Side-chain replacements in a minibinder against a bacterial acyl-CoA thioester hydrolase

The binder covers a patch of a bacterial acyl-CoA thioester hydrolase that is formed mostly by loops. One stretch presents glutamine, serine and proline, and another runs from a strand asparagine into a loop bearing lysines, proline, isoleucine and arginine. All structures and outcomes described here are computed predictions, not experimental measurements.

Target sequence: MGESRFPVYYEDTDLSGFVYHANYLKYFERAREQIIGISFLKSLWDQGVHFVVSECQLKYRFPAKHGDEIIVRTQVSYSQSPALYCQQIAYVNTGKQEQTVVEGQITLVTLNAKHKPIRLPESVIQAFQAH

Starting binder, 85 residues: RPSDVDRLAAQLAERGIEVDVEAILRRLGVTNFYDIDIDISIKGDRAVIYFYDDSEGDRAFLGSATLRRVDGRFELVRVKRADEN

Predicted starting complex, target first:
């Protein structure tokens, strides 16, 4: 399970003063890339391997606001299919307790350079297991 | 000879799965039975066979076959092509 931290800036919020709902997808992606490594993702791309998001399910539990620190915890599971399943939960620390903000279920599909699904490479599994 | 159909059938038989591999491949839309590879997942009464085309070395997904154990034998329930929802 990996942990990532992101400050909430004004640009992340909407008129309500809370983080705009779509920006949680950006926090989740940054968290995934922090775990697997941008250099490794670039090497995969050079080998004709990349990922696309095929499905997102987000449950919004509590708002985060300007000045909060978003804590993302990521758990990854996989099978012998092209799919990579990411359970990602965003939290804020209110000083007394950790508050769940968003629960995410993100499905990625491994693709080749012709945009066809391919088996999840072992190197990707190993990269997530290093954390 | 030897065909990938026979090799795949032998691989499945080692795991207790007896199915018509060629019929499954045809349902997957496969017309060339060379460089086909499989992965097998067995959990309880459910088995899934994942089929891959490795002709270009990238293991392109062809689809899957799902089986259920009935009276001690795995029986084919569904064949799903990679381009199906």
């Amino acid at each position: 399970m990996g942990e990532s931290r992101f400050p909430v800036y004004y640009e992340d919020t909407d008129l309500s003063g809370f983080v705009y709902h779509a920006n949680y997808l950006k926090y989740f992606e940054r968290a995934r890339e922090q775990i697997i490594g941008i250099s490794f993702l670039k090497s995969l791309w050079d080998q004709g391997v990349h990922f696309v998001v095929s499905e997102c399910q987000l449950k919004y539990r509590f708002p985060a606001k300007h000045g909060d620190e978003i804590i993302v915890r990521t758990q990854v599971s996989y099978s012998q299919s092209p799919a990579l399943y990411c359970q990602q939960i965003a939290y804020v620390n209110t000083g007394k307790q950790e508050q769940t903000v968003v629960e995410g279920q993100i499905t990625l599909v491994t693709l080749n350079a012709k945009h066809k699904p391919i088996r999840l490479p072992e190197s990707v599994i190993q990269a997530f297991q290093a954390h | 000879r030897p065909s990938d159909v026979d090799r795949l059938a032998a691989q499945l038989a080692e795991r207790g799965i007896e199915v018509d591999v060629e019929a499954i491949l045809r349902r997957l839309g496969v017309t060339n039975f060379y460089d086909i590879d499989i992965d097998i997942s067995i959990k309880g009464d459910r088995a899934v066979i994942y089929f891959y085309d490795d002709s270009e070395g990238d293991r392109a997904f062809l689809g899957s076959a799902t089986l259920r154990r009935v009276d001690g034998r795995f029986e084919l329930v569904r064949v799903k092509r990679a381009d199906e929802n």

The binder meets this surface with three strands and a loop. On its first strand, D39 lies against target Q80 and forms a salt bridge with target R119. On the second, Y50 rests on target Q80 and S81, while Y52 hydrogen-bonds to the backbone of target Q80 and leans on target R119. In the loop, E56 pairs with target K114, D58 hydrogen-bonds to target N112, and R59 makes a main-chain hydrogen bond with target R119. On the third strand, F61 covers target P82 and P117 and bonds to the latter backbone to backbone. Replacements always refer to the binder, and each trial is compared with the parent sequence, the best design up to that point.

Trial 1 tests A60W, and the main point is that it weakens the predicted interaction with the target. Binder A60, on the third strand, only grazes target P117 and I118. With tryptophan there, the binder cannot be placed reliably on the target. The large ring may suit this setting poorly, but there are no dependable new contacts to show why.

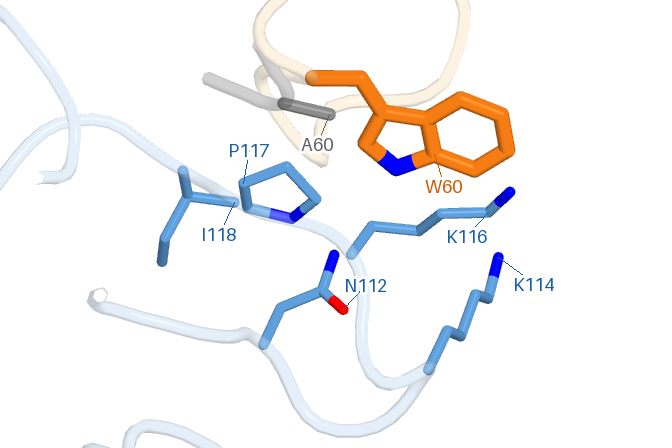
A60W beside target N112, K114, K116, P117 and I118, with the old side chain in gray, the new one in orange and target residues in blue. In every panel, a dashed line is a polar contact in that particular model; the discussion ignores those that don't recur across predictions.

Trial 2 assesses Y52F+D58H; the binder is predicted to underperform the parent sequence. Phenylalanine lacks the hydroxyl with which Y52 can bond to the backbone of target Q80, and histidine replaces the loop aspartate that bonds to target N112. The binding geometry becomes uncertain, and the loss cannot be assigned to either replacement alone.

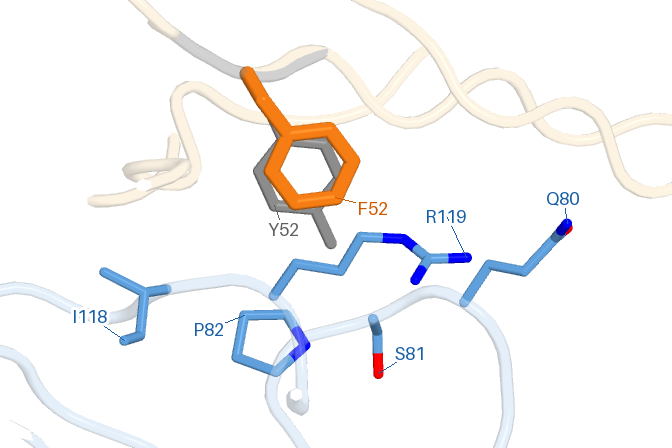
Y52F with target Q80, S81, P82, I118 and R119, the variant superposed on the parent pose.

In trial 3, for the S41N+E56Y variant, the computed affinity declines. Binder S41, on the first strand, only brushes target Q80, whereas E56 forms a salt bridge with target K114 that tyrosine cannot make. Losing that charge pair is a plausible cause, although the replacements come together and yield no well-defined complex.

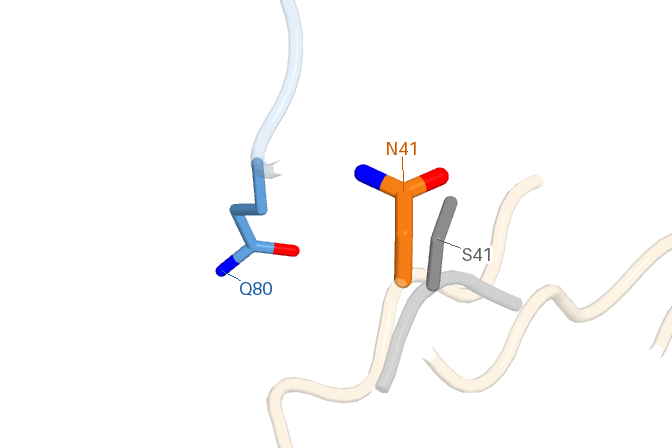
S41N next to target Q80.

In trial 4, D58I weakens predicted binding to the target. Isoleucine has no polar side-chain atoms to take over the hydrogen bond from the binder's loop to target N112, and the variant finds no convincing placement. This single replacement suggests that the aspartate helps to anchor the loop.

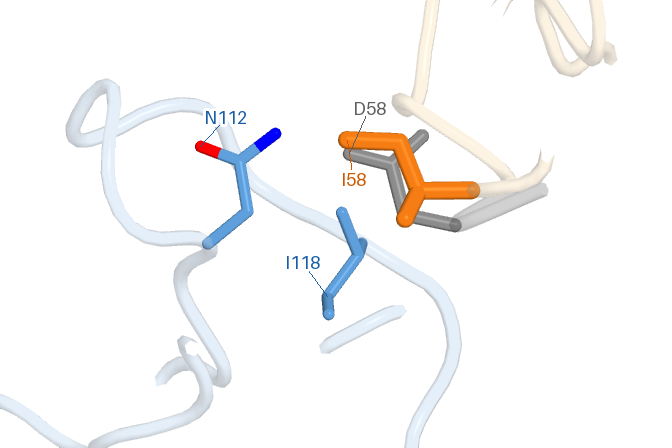
D58I with target N112 and I118.

In trial 5, Y52L leaves the design a weaker binder in the model. Leucine keeps a hydrophobic side chain on the second strand but offers neither a hydroxyl for the backbone of target Q80 nor a flat ring for target R119. Either loss could matter, and the modelled complex is too uncertain to separate them.

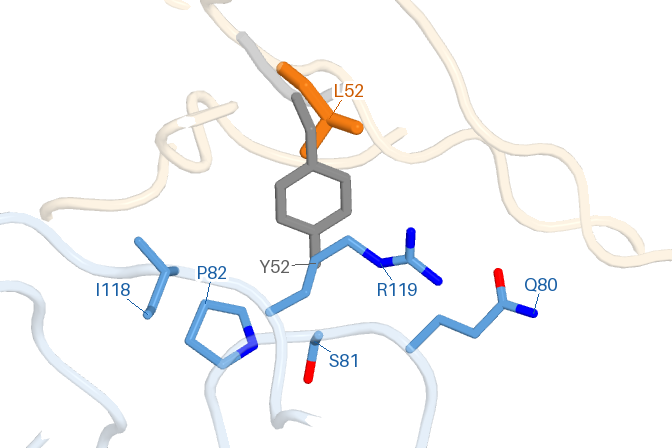
Y52L among target Q80, S81, P82, I118 and R119.

What matters about S41K, in trial 6, is that it leaves the predicted interaction essentially alone. The serine's glancing contact with target Q80 gives way to an equally marginal one between lysine and target S79. The position appears to lie at the rim, with room for a long side chain, and the parent sequence is retained.

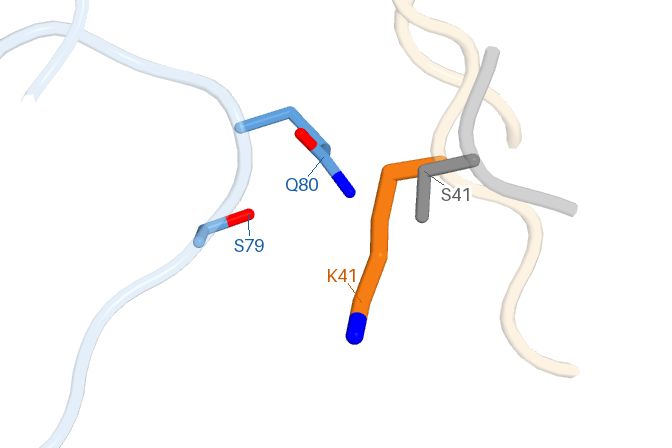
S41K near target S79 and Q80.

Trial 7 assesses Y52Q+A60K; the modelled binder falls short of the parent sequence. Glutamine is polar but lacks the reach and ring of the tyrosine that engages target Q80 and R119. Lysine at binder position 60 brings positive charge toward target K114 and K116, which could repel it. No trustworthy arrangement emerges, and the two effects remain entangled.

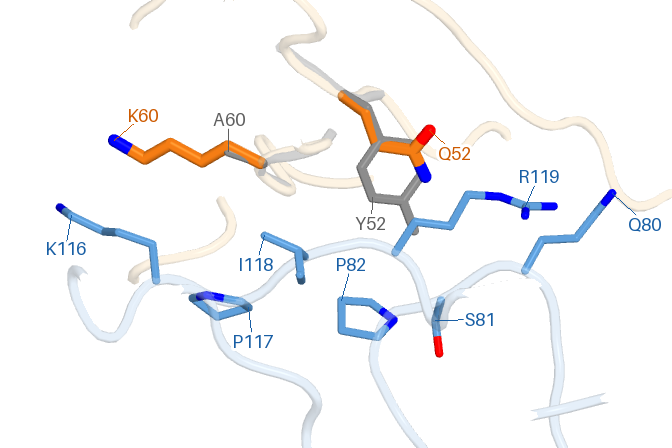
Y52Q+A60K superposed on the parent pose, with target Q80, S81, P82 and K116 through R119.

For the D39N+D54N variant of trial 8, the predicted affinity holds about steady. Binder position 39 gives up its salt bridge with target R119 and gains a hydrogen bond to target Q80, against which it still rests. One polar contact may offset the other. Binder loop position 54 has no persistent target contact in either form, and neither replacement is carried forward from this trial.

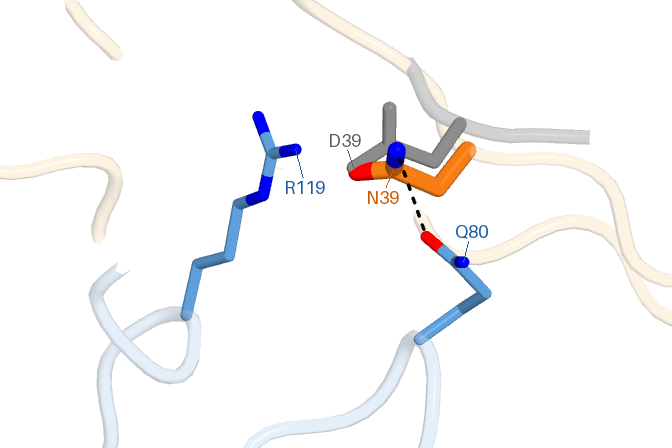
D39N with target Q80 and R119.

In trial 9, D58W is expected to weaken binding to the target. A bulky indole takes the place of the small carboxylate at the contact with target N112, and the binder's position is no longer well determined. As with isoleucine, the likely inference is that hydrophobic surface cannot substitute for this polar contact.

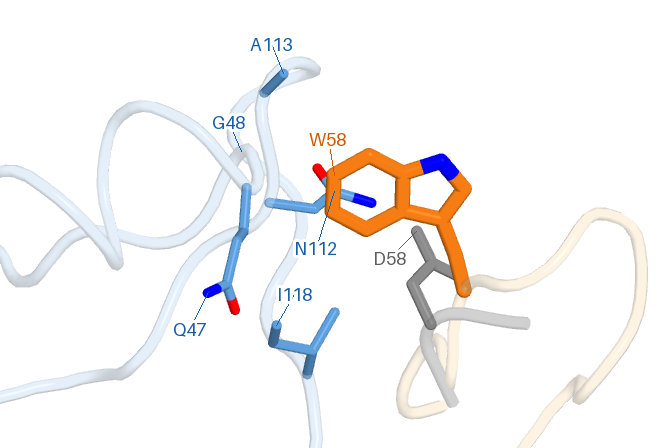
D58W superposed on the parent pose, with target Q47, G48, N112, A113 and I118.

In trial 10, Y52H makes the design a weaker predicted binder. Histidine is aromatic and can donate a hydrogen bond, yet it gives no reliable complex. Being shorter than tyrosine, it may be unable to reach the backbone of target Q80 while lying against target R119. A need for both ring and distant hydroxyl would also fit the phenylalanine, leucine and glutamine variants.

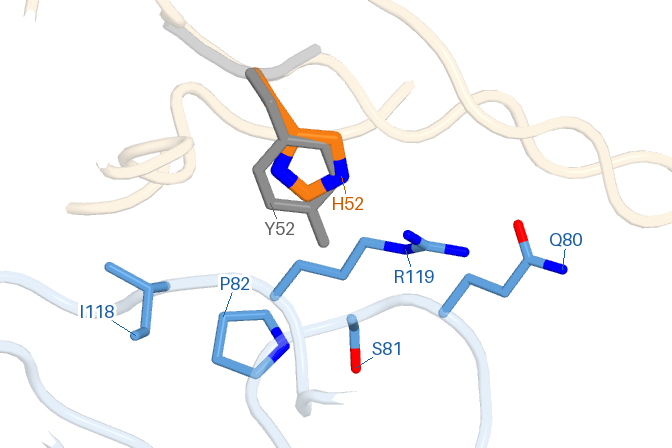
Y52H among target Q80, S81, P82, I118 and R119.

The point to note about D39N+F61E, in trial 11, is that it weakens the computed interaction. Binder D39 loses the charge that pairs with target R119, and a carboxylate replaces the ring covering target P82 and P117. The binder cannot be positioned with confidence. Because D39N is tolerated in trial 8, suspicion falls on burying a charge against nonpolar prolines, although F61E is not tested alone.

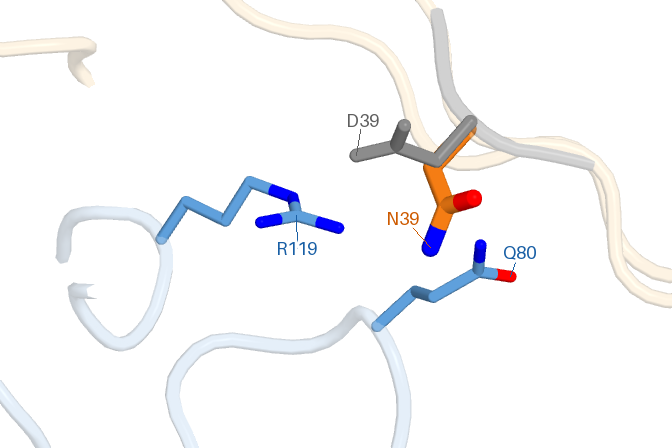
D39N with target Q80 and R119, the variant superposed on the parent pose.

Trial 12 assesses E14R+N85Q; the binder is predicted to perform much like the parent sequence. Binder position 14 lies in the first helix and position 85 at the end of the chain. Neither holds a lasting contact with the target before or after, which probably explains why even a charge reversal has little effect. The parent sequence stays unchanged.

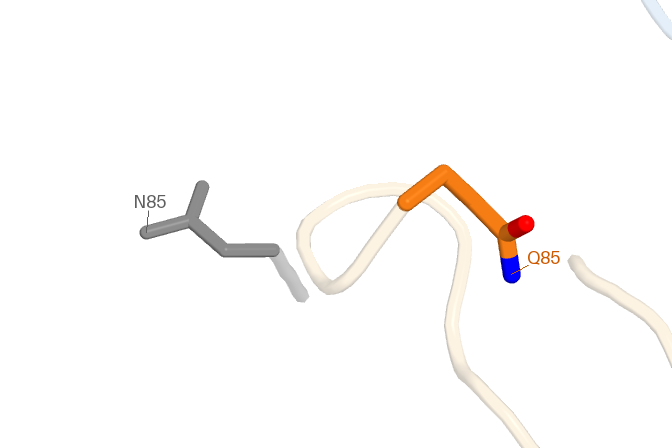
N85Q with the parent binder superposed on the new pose and no target residue near enough to draw.

For the A60E variant of trial 13, the predicted affinity improves greatly. Where alanine only skims target P117 and I118, glutamate hydrogen-bonds to target N112, forms a salt bridge with target K114 and lies along target K116. Its length and negative charge appear well matched to this basic loop, in contrast to the tryptophan and lysine tried earlier. A60E enters the parent sequence.

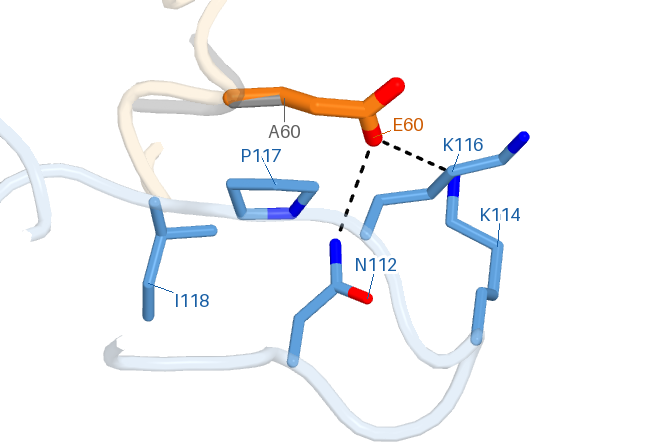
A60E with target N112, K114, K116, P117 and I118.

In trial 14, R59G strengthens modelled binding to the target. Binder R59 rests against target R119, putting like charges close together. Glycine gives up that packing but keeps the main-chain hydrogen bond, so relief of repulsion is a reasonable explanation. Other contacts shift as well: binder D37 gains a salt bridge with target R119 and binder D58 settles against target I118, while binder E60 loses its bonds to target N112 and K114. R59G is carried forward with A60E.

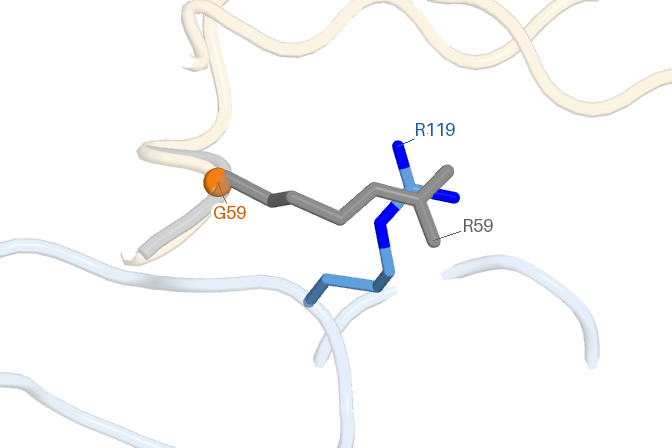
R59G beside target R119.

In trial 15, D39N+F61L leaves the design a stronger predicted binder. Binder N39 trades the salt bridge with target R119 for hydrogen bonds to the backbone and side chain of target Q80. Binder L61 preserves the nonpolar contact with target P82 and P117 and the main-chain bond to the latter. Elsewhere, binder S41 closes onto target Q80, binder D54 takes over from D37 as the partner of target R119, and binder E60 regains its hydrogen bond to target N112. Neither replacement can be credited separately, and both join the parent sequence.

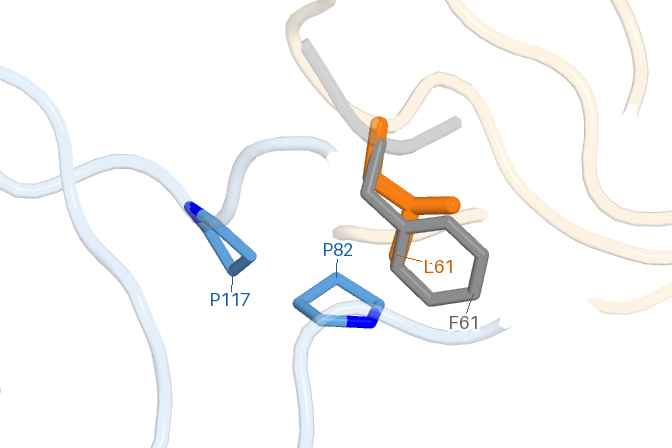
F61L against target P82 and P117.

The essential result for E60W, in trial 16, is that it sharply weakens the predicted interaction. In the current parent sequence, E60 has both its hydrogen bond to target N112 and its salt bridge with target K114. Tryptophan keeps only the packing against target K116, and a renewed salt bridge between binder D37 and target R119 does not make up the difference. The value of the glutamate therefore seems to lie in its carboxylate, and it is retained.

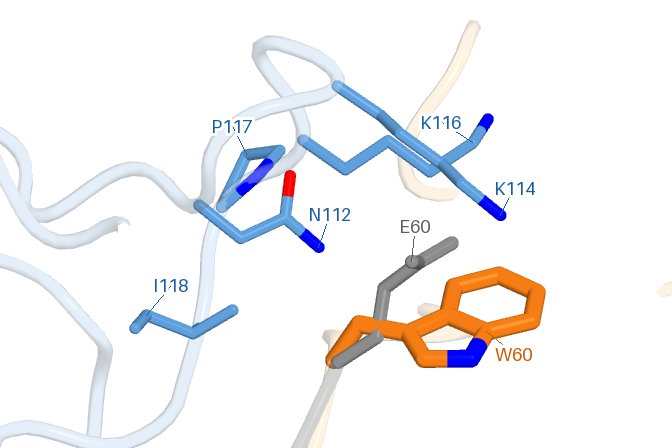
E60W with target N112, K114, K116, P117 and I118.

Trial 17 assesses I40T+E60W; the binder is predicted to fall far below the parent sequence. Binder position 40, on the first strand, scarcely reaches target Q80 as either isoleucine or threonine. W60 again lies against target K116 without the polar bonds to target N112 and K114. Since E60W alone causes a large decline, it probably accounts for this one, and neither replacement is kept.

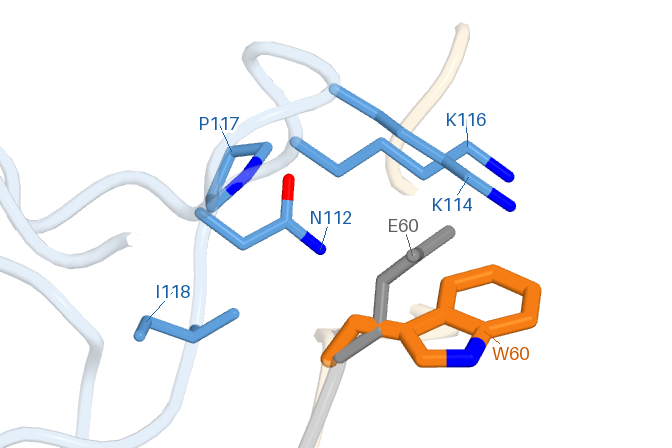
E60W in the I40T+E60W variant, with target N112, K114, K116, P117 and I118.

The best design of the series is the variant from trial 15, which carries D39N+R59G+A60E+F61L relative to the start. It is predicted to bind far better than the starting binder, and its interface is modelled with confidence.

Final binder: RPSDVDRLAAQLAERGIEVDVEAILRRLGVTNFYDIDINISIKGDRAVIYFYDDSEGDGELLGSATLRRVDGRFELVRVKRADEN

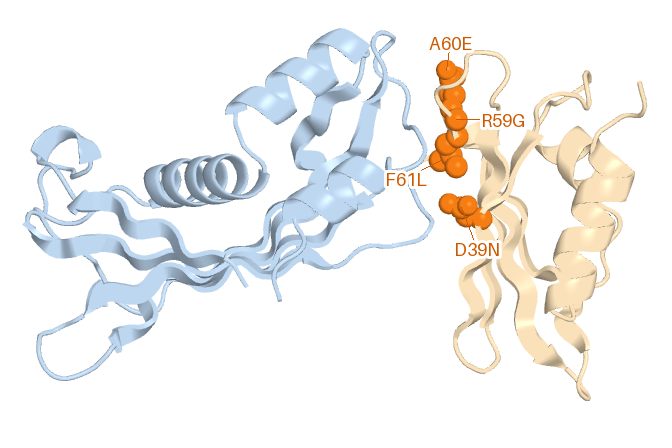
The whole final complex, with the target in pale blue, the binder in pale orange and the side chains that differ from the start as orange spheres.

The predictions favor a binder that meets the target's basic loop with acidic side chains. The clearest preference is glutamate at binder position 60, which engages target N112, K114 and K116. Aspartate is preferred at binder position 58, beside target N112 and I118, and binder D54 supplies a countercharge to target R119 in the final model. At binder position 59, glycine keeps the main-chain bond to target R119 without presenting a like charge.

Around target Q80, S81 and P82, the predictions favor hydrogen bonding combined with close packing. Tyrosine at binder position 52 outranks every alternative tried, and binder Y50 packs alongside it, although it is never varied. Asparagine at binder position 39 and leucine at 61 are favored as a pair, the amide bonding to target Q80 and the nonpolar side chain covering target P82 and P117.

The predictions disfavor tryptophan at binder position 60, large hydrophobic residues at 58, arginine at 59 and loss of the tyrosine at 52. On the weaker evidence of paired replacements, they also argue against lysine at 60, glutamate at 61 and, in the starting binder, removal of the acid at 56. Lysine at binder position 41 and the replacements away from the interface, at 14 and 85, make little predicted difference.